# Substitutions in a minibinder against GreA

The target was transcription elongation factor GreA from the Parcubacteria group.

Target sequence: MTKVYYLTKEGLEKVRQEYDELTLYRKEILEDVPPILEGDSLNPEFSSFQENIELLEKRIEELNYILKNYTIIKRPSKKDQDKVDIGARIVLKNESAKEEEYKIVGTLEADPFAGKISNESPLGISFIGKRVGETVSFNNGKKYKILKVQYEEA

Starting binder sequence: NFLEELEEFKEEAAEDLAELLEKGTDELYEKFEKRMKKFQKLLNKYMKKAEKALKKAKGNKKARLRAKAFLLALRFIKRKINKEFLGKVF

Modelled complex:
């Protein structure tokens, strides 16, 4: 039932910063009640003021839960650093012989277009446990050869 | 407008994702990636507008809170879309 979130130290700091940002914003809107929110020329109409407050509270609640239920990703022992696990930076060669680089991260920090894939996604799972030199087939379509596995220094 | 583009994207992405998860071909994978990348560019365009409006509103509390609300809403949508679509693959 209780979910634990895996985060880097940087990811935890970003969660804390967002929590502080949103709680400050909440304070400001409550002090100046009620601000008018409109979806005119600069933005699409999203919702009424009440809906925006509900989204804000929900996000603050989520961040508070994360801050109470996280684990910092730890670098594995030296003998295990040739194997892909959460926290690894991997260099791959795709079928076109192009090199691609990904970092295996917890779901909260996933950003596939920035090269960060979740350890829990189908693609991330396909790499977990693989070693340098191994070929990974994903979804019967894409093939990757693992060229390098690295973990950052503490 | 953004809301119309968002709804069109969600319908098309849901179809693409369903096909990708069922059949898993390279063609479907590439199609899904292209659609997600196109939406990310659209979202980034509006987020830049919101950030510019936030800077421009310095010293005007109502304008600042409005611009911030818009930026936060775009962040919420980005997280939701990434979880619903990209997270099912990546």
């Amino acid at each position: 039932m209780t979910k634990v979130y895996y985060l880097t130290k940087e990811g935890l700091e970003k969660v804390r910063q967002e929590y502080d940002e949103l709680t400050l914003y909440r304070k400001e809107i409550l002090e100046d009640v009620p601000p008018i929110l409109e979806g005119d020329s600069l933005n699409p109409e999203f919702s009424s003021f009440q809906e925006n407050i509900e989204l804000l509270e929900k996000r603050i609640e989520e961040l508070n839960y994360i801050l109470k239920n996280y684990t910092i990703i730890k670098r594995p022992s030296k003998k295990d650093q040739d194997k892909v696990d959460i926290g690894a930076r991997i260099v791959l060669k795709n079928e076109s012989a192009k090199e691609e680089e990904y970092k295996i991260v917890g779901t909260l920090e996933a950003d596939p277009f920035a090269g960060k894939i979740s350890n829990e996604s189908p693609l991330g799972i396909s790499f977990i446990g693989k070693r340098v030199g191994e070929t990974v087939s994903f979804n019967n379509g894409k093939k990757y050869k693992i060229l390098k596995v690295q973990y950052e220094e503490a | 407008n953004f809301l119309e583009e968002l709804e069109e994207f969600k319908e098309e992405a849901a179809e693409d994702l369903a096909e990708l998860l069922e059949k898993g071909t390279d063609e479907l994978y590439e199609k899904f990636e292209k659609r997600m990348k196109k939406f990310q560019k659209l979202l980034n365009k509006y987020m830049k507008k919101a950030e510019k409006a936030l800077k421009k509103a310095k010293g005007n509390k109502k304008a600042r809170l409005r611009a911030k609300a818009f930026l936060l809403a775009l962040r919420f949508i980005k997280r939701k879309i990434n979880k619903e679509f990209l997270g099912k693959v990546f």

All structures were modelled, and every verdict on binding came from a prediction rather than a measurement.

## L72Y + N82L

On the binder's third helix, L72 lay against target L22 and Y25, while N82 made no lasting target contact. The variant was predicted to improve binding and became the parent. The pose shifted, and Y72 kept the leucine's contacts, reached target L56 and hydrogen-bonded to target E21. L82 stayed clear of the target. Tyrosine probably suited this greasy patch with an acidic rim, although its effect was not isolated.

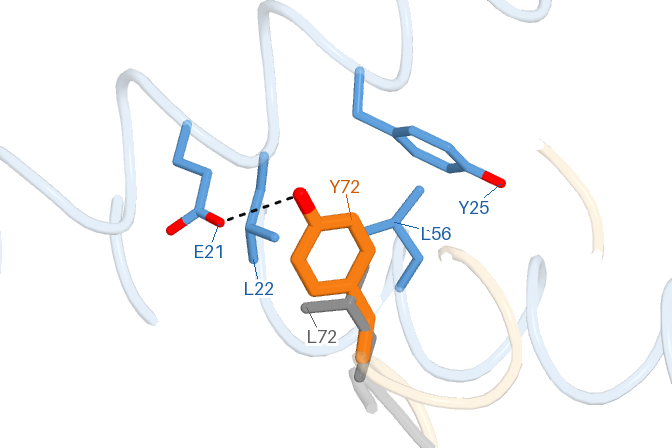
L72Y beside target E21, L22, Y25 and L56, with the old side chain gray, the new one orange and target residues blue. Dashes in these pictures mark polar contacts in a single prediction; some don't hold up in repeat predictions, and the text doesn't count them.

## F76L + K88I

Binder F76, a turn further along, rested on target L55 and R59, and binder K88 grazed target P122. The calculation strongly disfavored this pair. Both positions kept their partners, but binder K80 lost its salt bridge to target E62. Leucine may have covered the site less well than a flat ring.

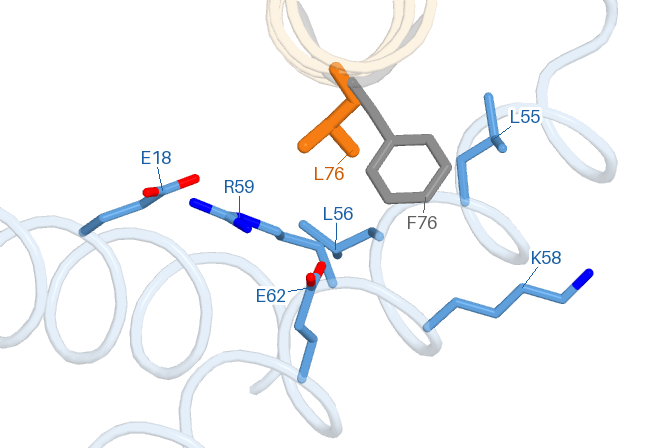
F76L with target L55, R59 and E62.

## L28A + A69G

L28, in the binder's second helix, had no steady target partner. Binder A69 touched target F49 and hydrogen-bonded through its backbone to target Y25. Predicted binding was essentially unchanged, and the parent stayed. G69 kept the hydrogen bond but lost F49, suggesting that the methyl contact mattered little.

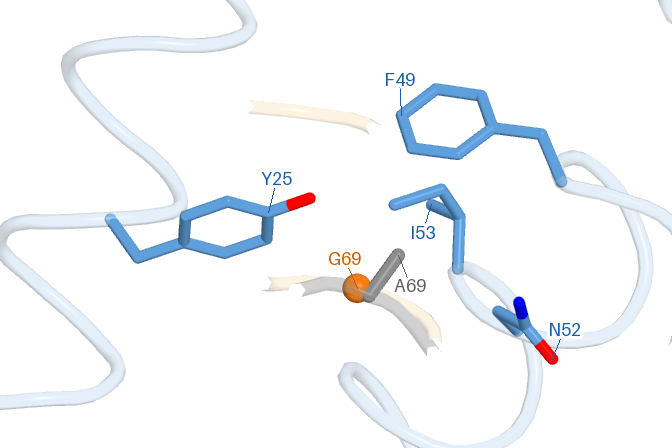
A69G with target Y25 and F49.

## R79E + L86E

Binder R79 formed a salt bridge with target E18 while lying against the like-charged target R59. Binder L86 covered target P112 and F113. This variant was predicted to impair binding. E79 traded partners, pairing with R59 but sitting near E18. E86 put a charge on a nonpolar surface, a plausible cost, and binder V89 lost contact with target F138.

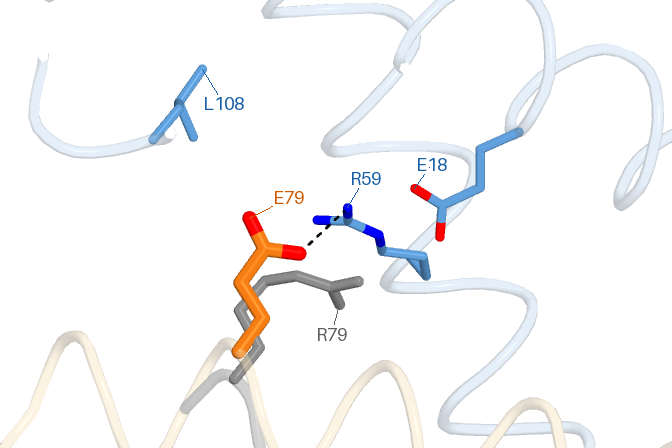
R79E with target E18 and R59.

## M36V + K80D

M36, on the binder's second helix, touched target F113, and binder K80 paired with target E62. The calculation had no clear preference, so neither substitution was kept. V36 still reached F113, whereas D80 made no steady contact. The K80 salt bridge therefore seemed dispensable, and an unlikely explanation for the F76L + K88I result.

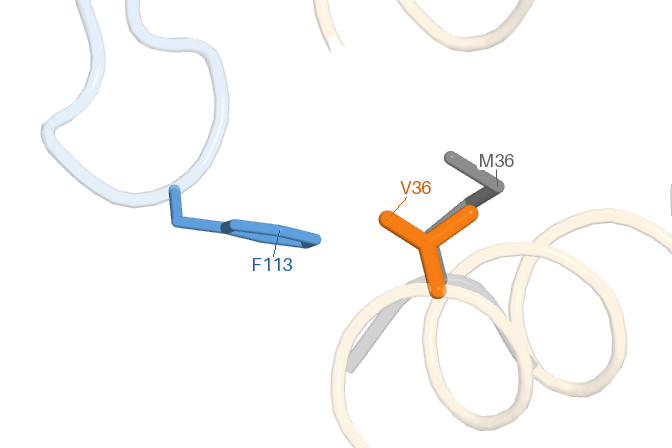
M36V with target F113.

## L3K + F76Y

L3, in the binder's first helix, had no persistent target contact in the parent, and binder F76 lay on target L55 and R59. The calculation favored this variant, which became the new parent. K3 formed a salt bridge with target E51. Y76 preserved the ring's packing and added a hydrogen bond to target E62. Either new link to a glutamate could have supplied the gain.

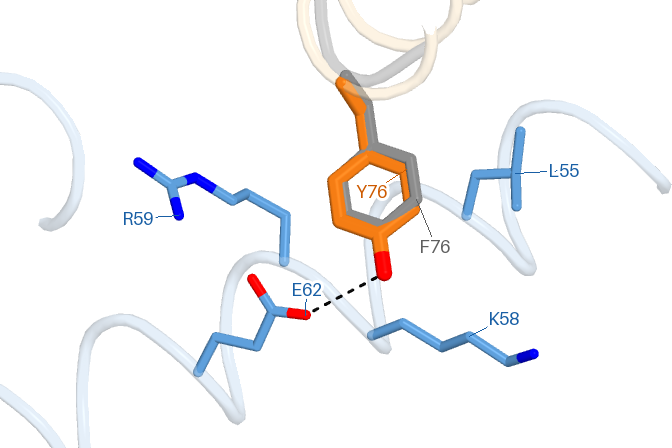
F76Y with target L55, R59 and E62.

## Y29I + F70Y

Binder Y29 contacted target F138 and K142 and hydrogen-bonded to target N139, while binder F70 leaned on target F46. Binding was predicted to stay about level, and the parent was retained. I29 kept the packing without the hydrogen bond, but the backbone at binder L21 and G24 gained bonds to N139 and K142, perhaps compensating. Y70 still met F46, with no new partner for its hydroxyl.

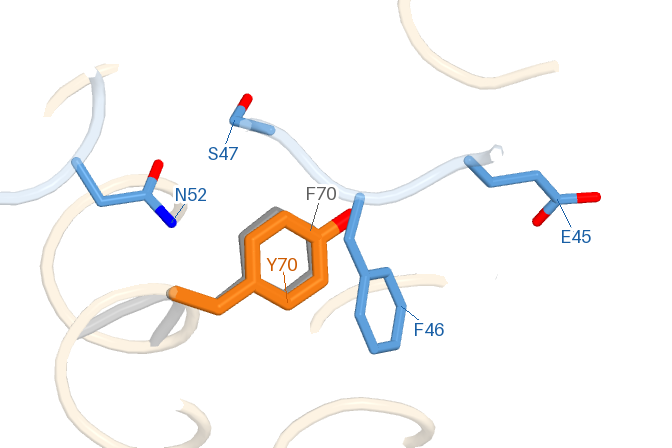
F70Y with target F46 and its neighbours E45 and S47.

## R79V + K88Q

In the parent, binder R79 still lay between target E18 and R59, and binder K88 brushed target P122. The substitutions made little predicted difference and were not carried forward. V79 only skimmed R59, and Q88 remained marginal. Losing an attraction and a repulsion together may have balanced out.

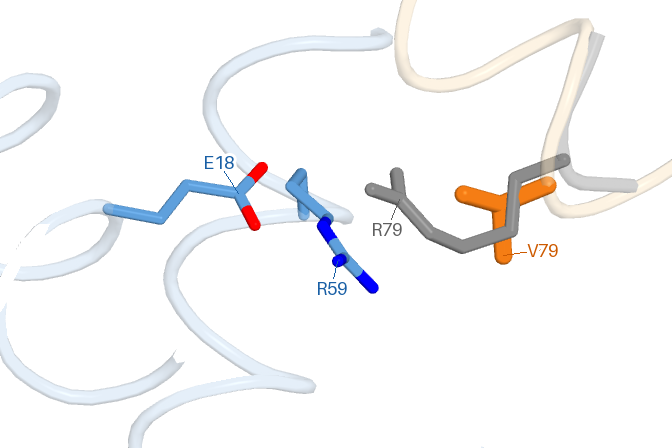
R79V with target E18 and R59.

## D26Q + A73V

Binder D26 formed a salt bridge with target K142, and binder A73 sat against target N52. The pair was disfavored by the calculation. Q26 lost the bridge. V73 additionally reached target L55 and L56, but binder A69 lost its hydrogen bond to target Y25, and binder I77 left L55. The branched valine may have crowded the helix's seat.

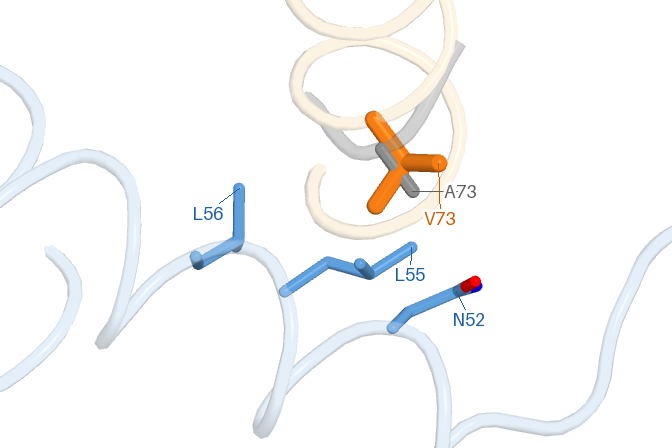
A73V with target N52, L55 and L56.

## K62R + A73V

Binder K62 lay along target P35 and I36, hydrogen-bonding to the P35 backbone, and binder A73 touched target N52. Impaired binding was predicted. R62 scarcely reached P35, while V73 again spread onto target L55 and L56 as binder I77 lost L55. This repetition cast suspicion on valine, though it was never tried alone.

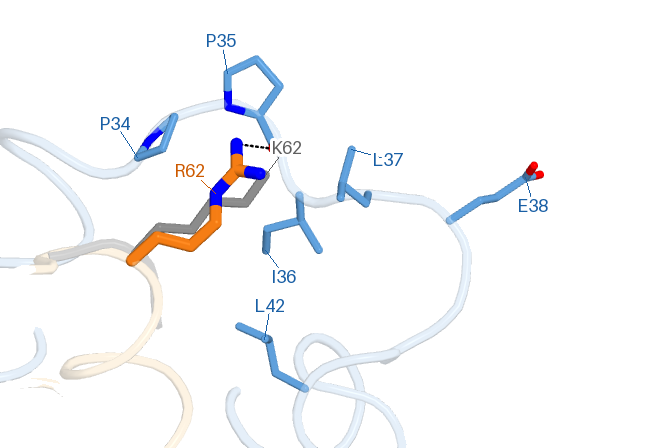
K62R with target P35, I36 and L37.

## K62R + A69G

Here the substitutions replaced binder K62, at target P35 and I36, and binder A69, at target Y25 and F49. The calculation rated the variant about equal to the parent, which stayed. R62 touched only I36, and G69 kept its backbone bond to Y25. Arginine thus appeared tolerable, pointing further toward A73V as the earlier liability.

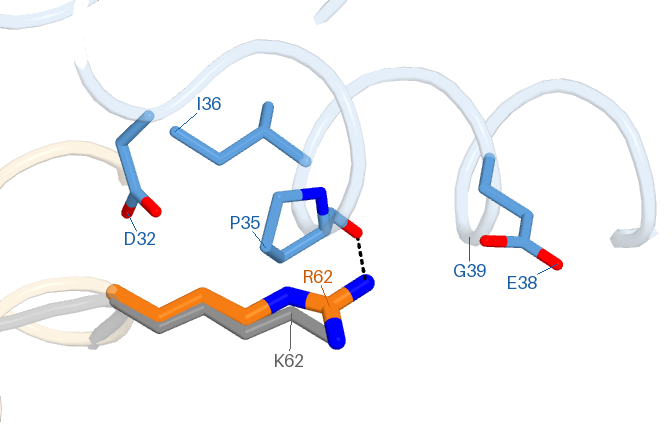
K62R with target D32, P35 and I36.

## L21M + G24L

Binder L21, in the first helix, and G24, in the following loop, both made glancing contact with target N139. The calculation disfavored this combination. M21 had no steady contact, and L24 packed against N139, which lost its hydrogen bond to binder Y29. Binder K62 also let go of target P35. The loop may have needed glycine's flexibility or small size.

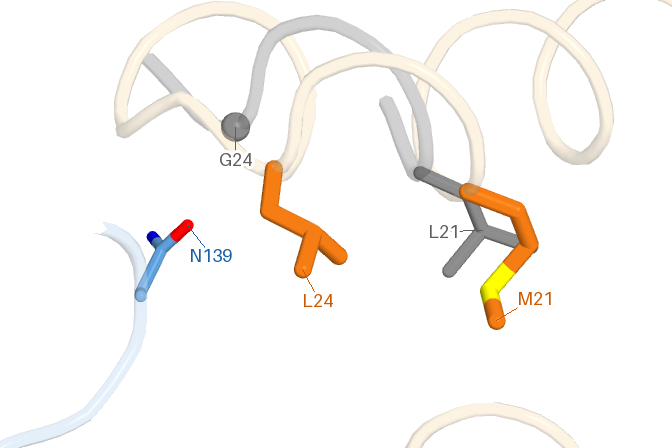
G24L and L21M with target N139.

## D26E + R66I

Binder D26 paired with target K142. Binder R66 contacted target I36 and F49 and hydrogen-bonded to the I36 backbone. No appreciable change in binding was predicted, and the parent stood. E26 barely reached K142, while I66 lost the hydrogen bond and settled against target I36, D40 and L42. New packing may have offset the lost polar contacts.

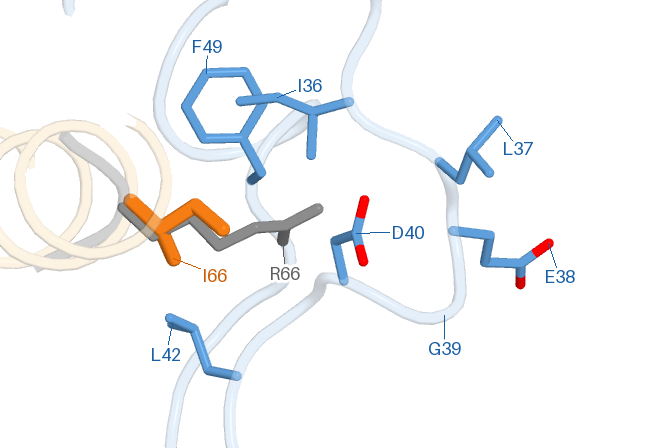
R66I with target I36, D40, L42 and F49.

## Y72K + Y76F

Binder Y72 covered target L22, Y25 and L56 and hydrogen-bonded to target E21. Binder Y76 lay on target L55 and R59 and bonded to target E62. This variant was predicted to impair binding severely. K72 kept the packing partners and formed a salt bridge with E21, but F76 lost E62, and binder K62 left target P35 and I36. A flexible lysine was probably a poor replacement for the ring, and the missing hydroxyl at position 76 may have added to the loss.

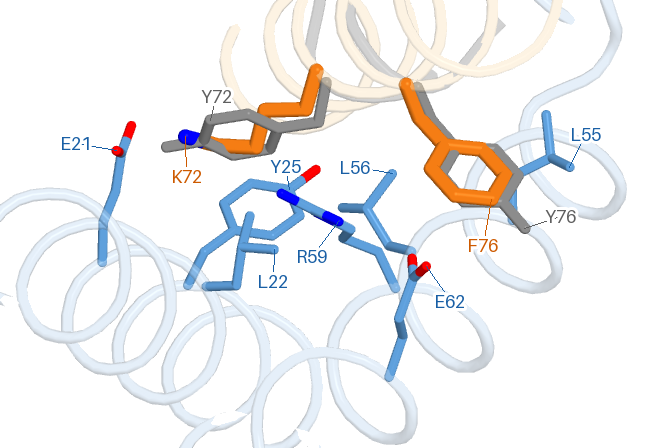
Y72K and Y76F with target E21, L22, Y25, L55, R59 and E62.

## Y72S + R79K

Binder Y72 spanned target E21, L22, Y25 and L56, and binder R79 bridged to target E18 beside R59. The calculation heavily disfavored the pair. S72 only grazed L22 and L56, while K79 lost the bridge yet stayed near the positive R59. Since valine had been tolerated at position 79, the vacated tyrosine site seemed the likelier cause.

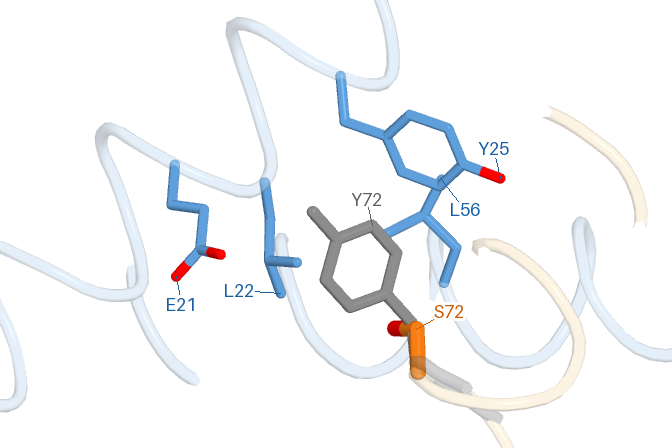
Y72S with target E21, L22, Y25 and L56.

## A69P + Y76H

Binder A69 met target Y25 and F49, and binder Y76 met target L55, R59 and E62. A large impairment of binding was predicted. P69 touched more of the target, including N52 and I53, but lost the backbone bond to Y25, and H76 retained only L55. Proline probably strained the helix and histidine probably fell short of E62, but their effects could not be separated.

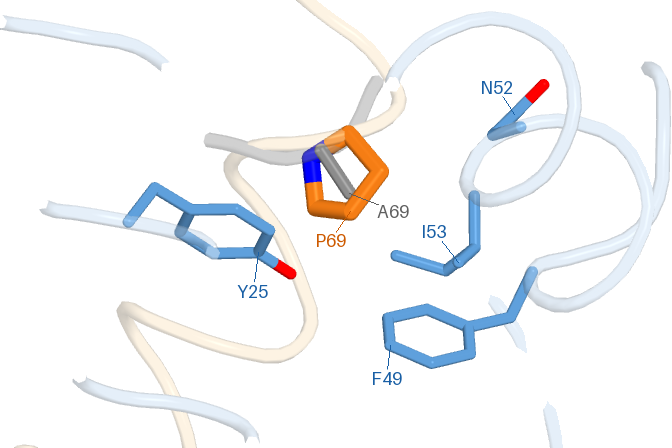
A69P with target Y25, F49, N52 and I53.

## The resulting design

The best design carried L3K + L72Y + F76Y + N82L. The calculation strongly favored it over the start and modelled its interface with confidence.

Final binder sequence: NFKEELEEFKEEAAEDLAELLEKGTDELYEKFEKRMKKFQKLLNKYMKKAEKALKKAKGNKKARLRAKAFLYALRYIKRKILKEFLGKVF

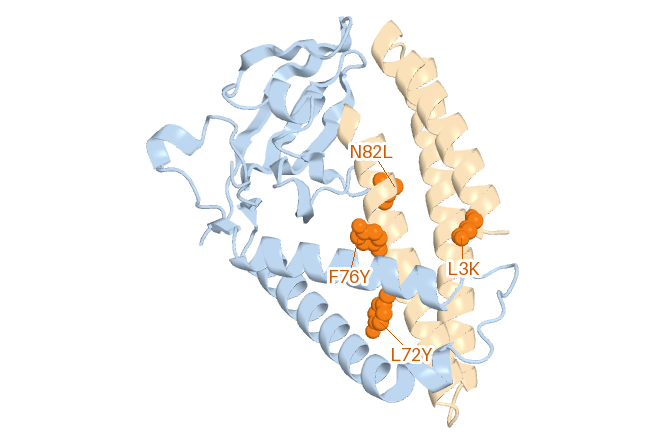
The final complex, with the target pale blue, the binder pale orange and side chains that differ from the start as orange spheres.

## What the predictions favored against GreA

The binder's third helix carried most of the interface. The predictions favored tyrosines at binder positions 72 and 76, covering target L22, Y25, L55 and L56 while hydrogen-bonding to target E21 and E62. Small residues suited the positions alongside: alanine or glycine at 69, and alanine at 73. Binder K3, paired with target E51, accompanied one predicted gain.

A second patch set binder M36, L86, V89 and F90 against target P112, F113, L123 and F138, where nonpolar side chains seemed appropriate, although V89 and F90 were never varied. The salt bridges from binder positions 26, 79 and 80 each appeared expendable.

The calculation disfavored variants with lysine or serine at binder position 72, leucine or histidine at 76, proline at 69, valine at 73, glutamate at 86 or leucine at loop position 24. Because every substitution came in a pair, these individual preferences remained inferences.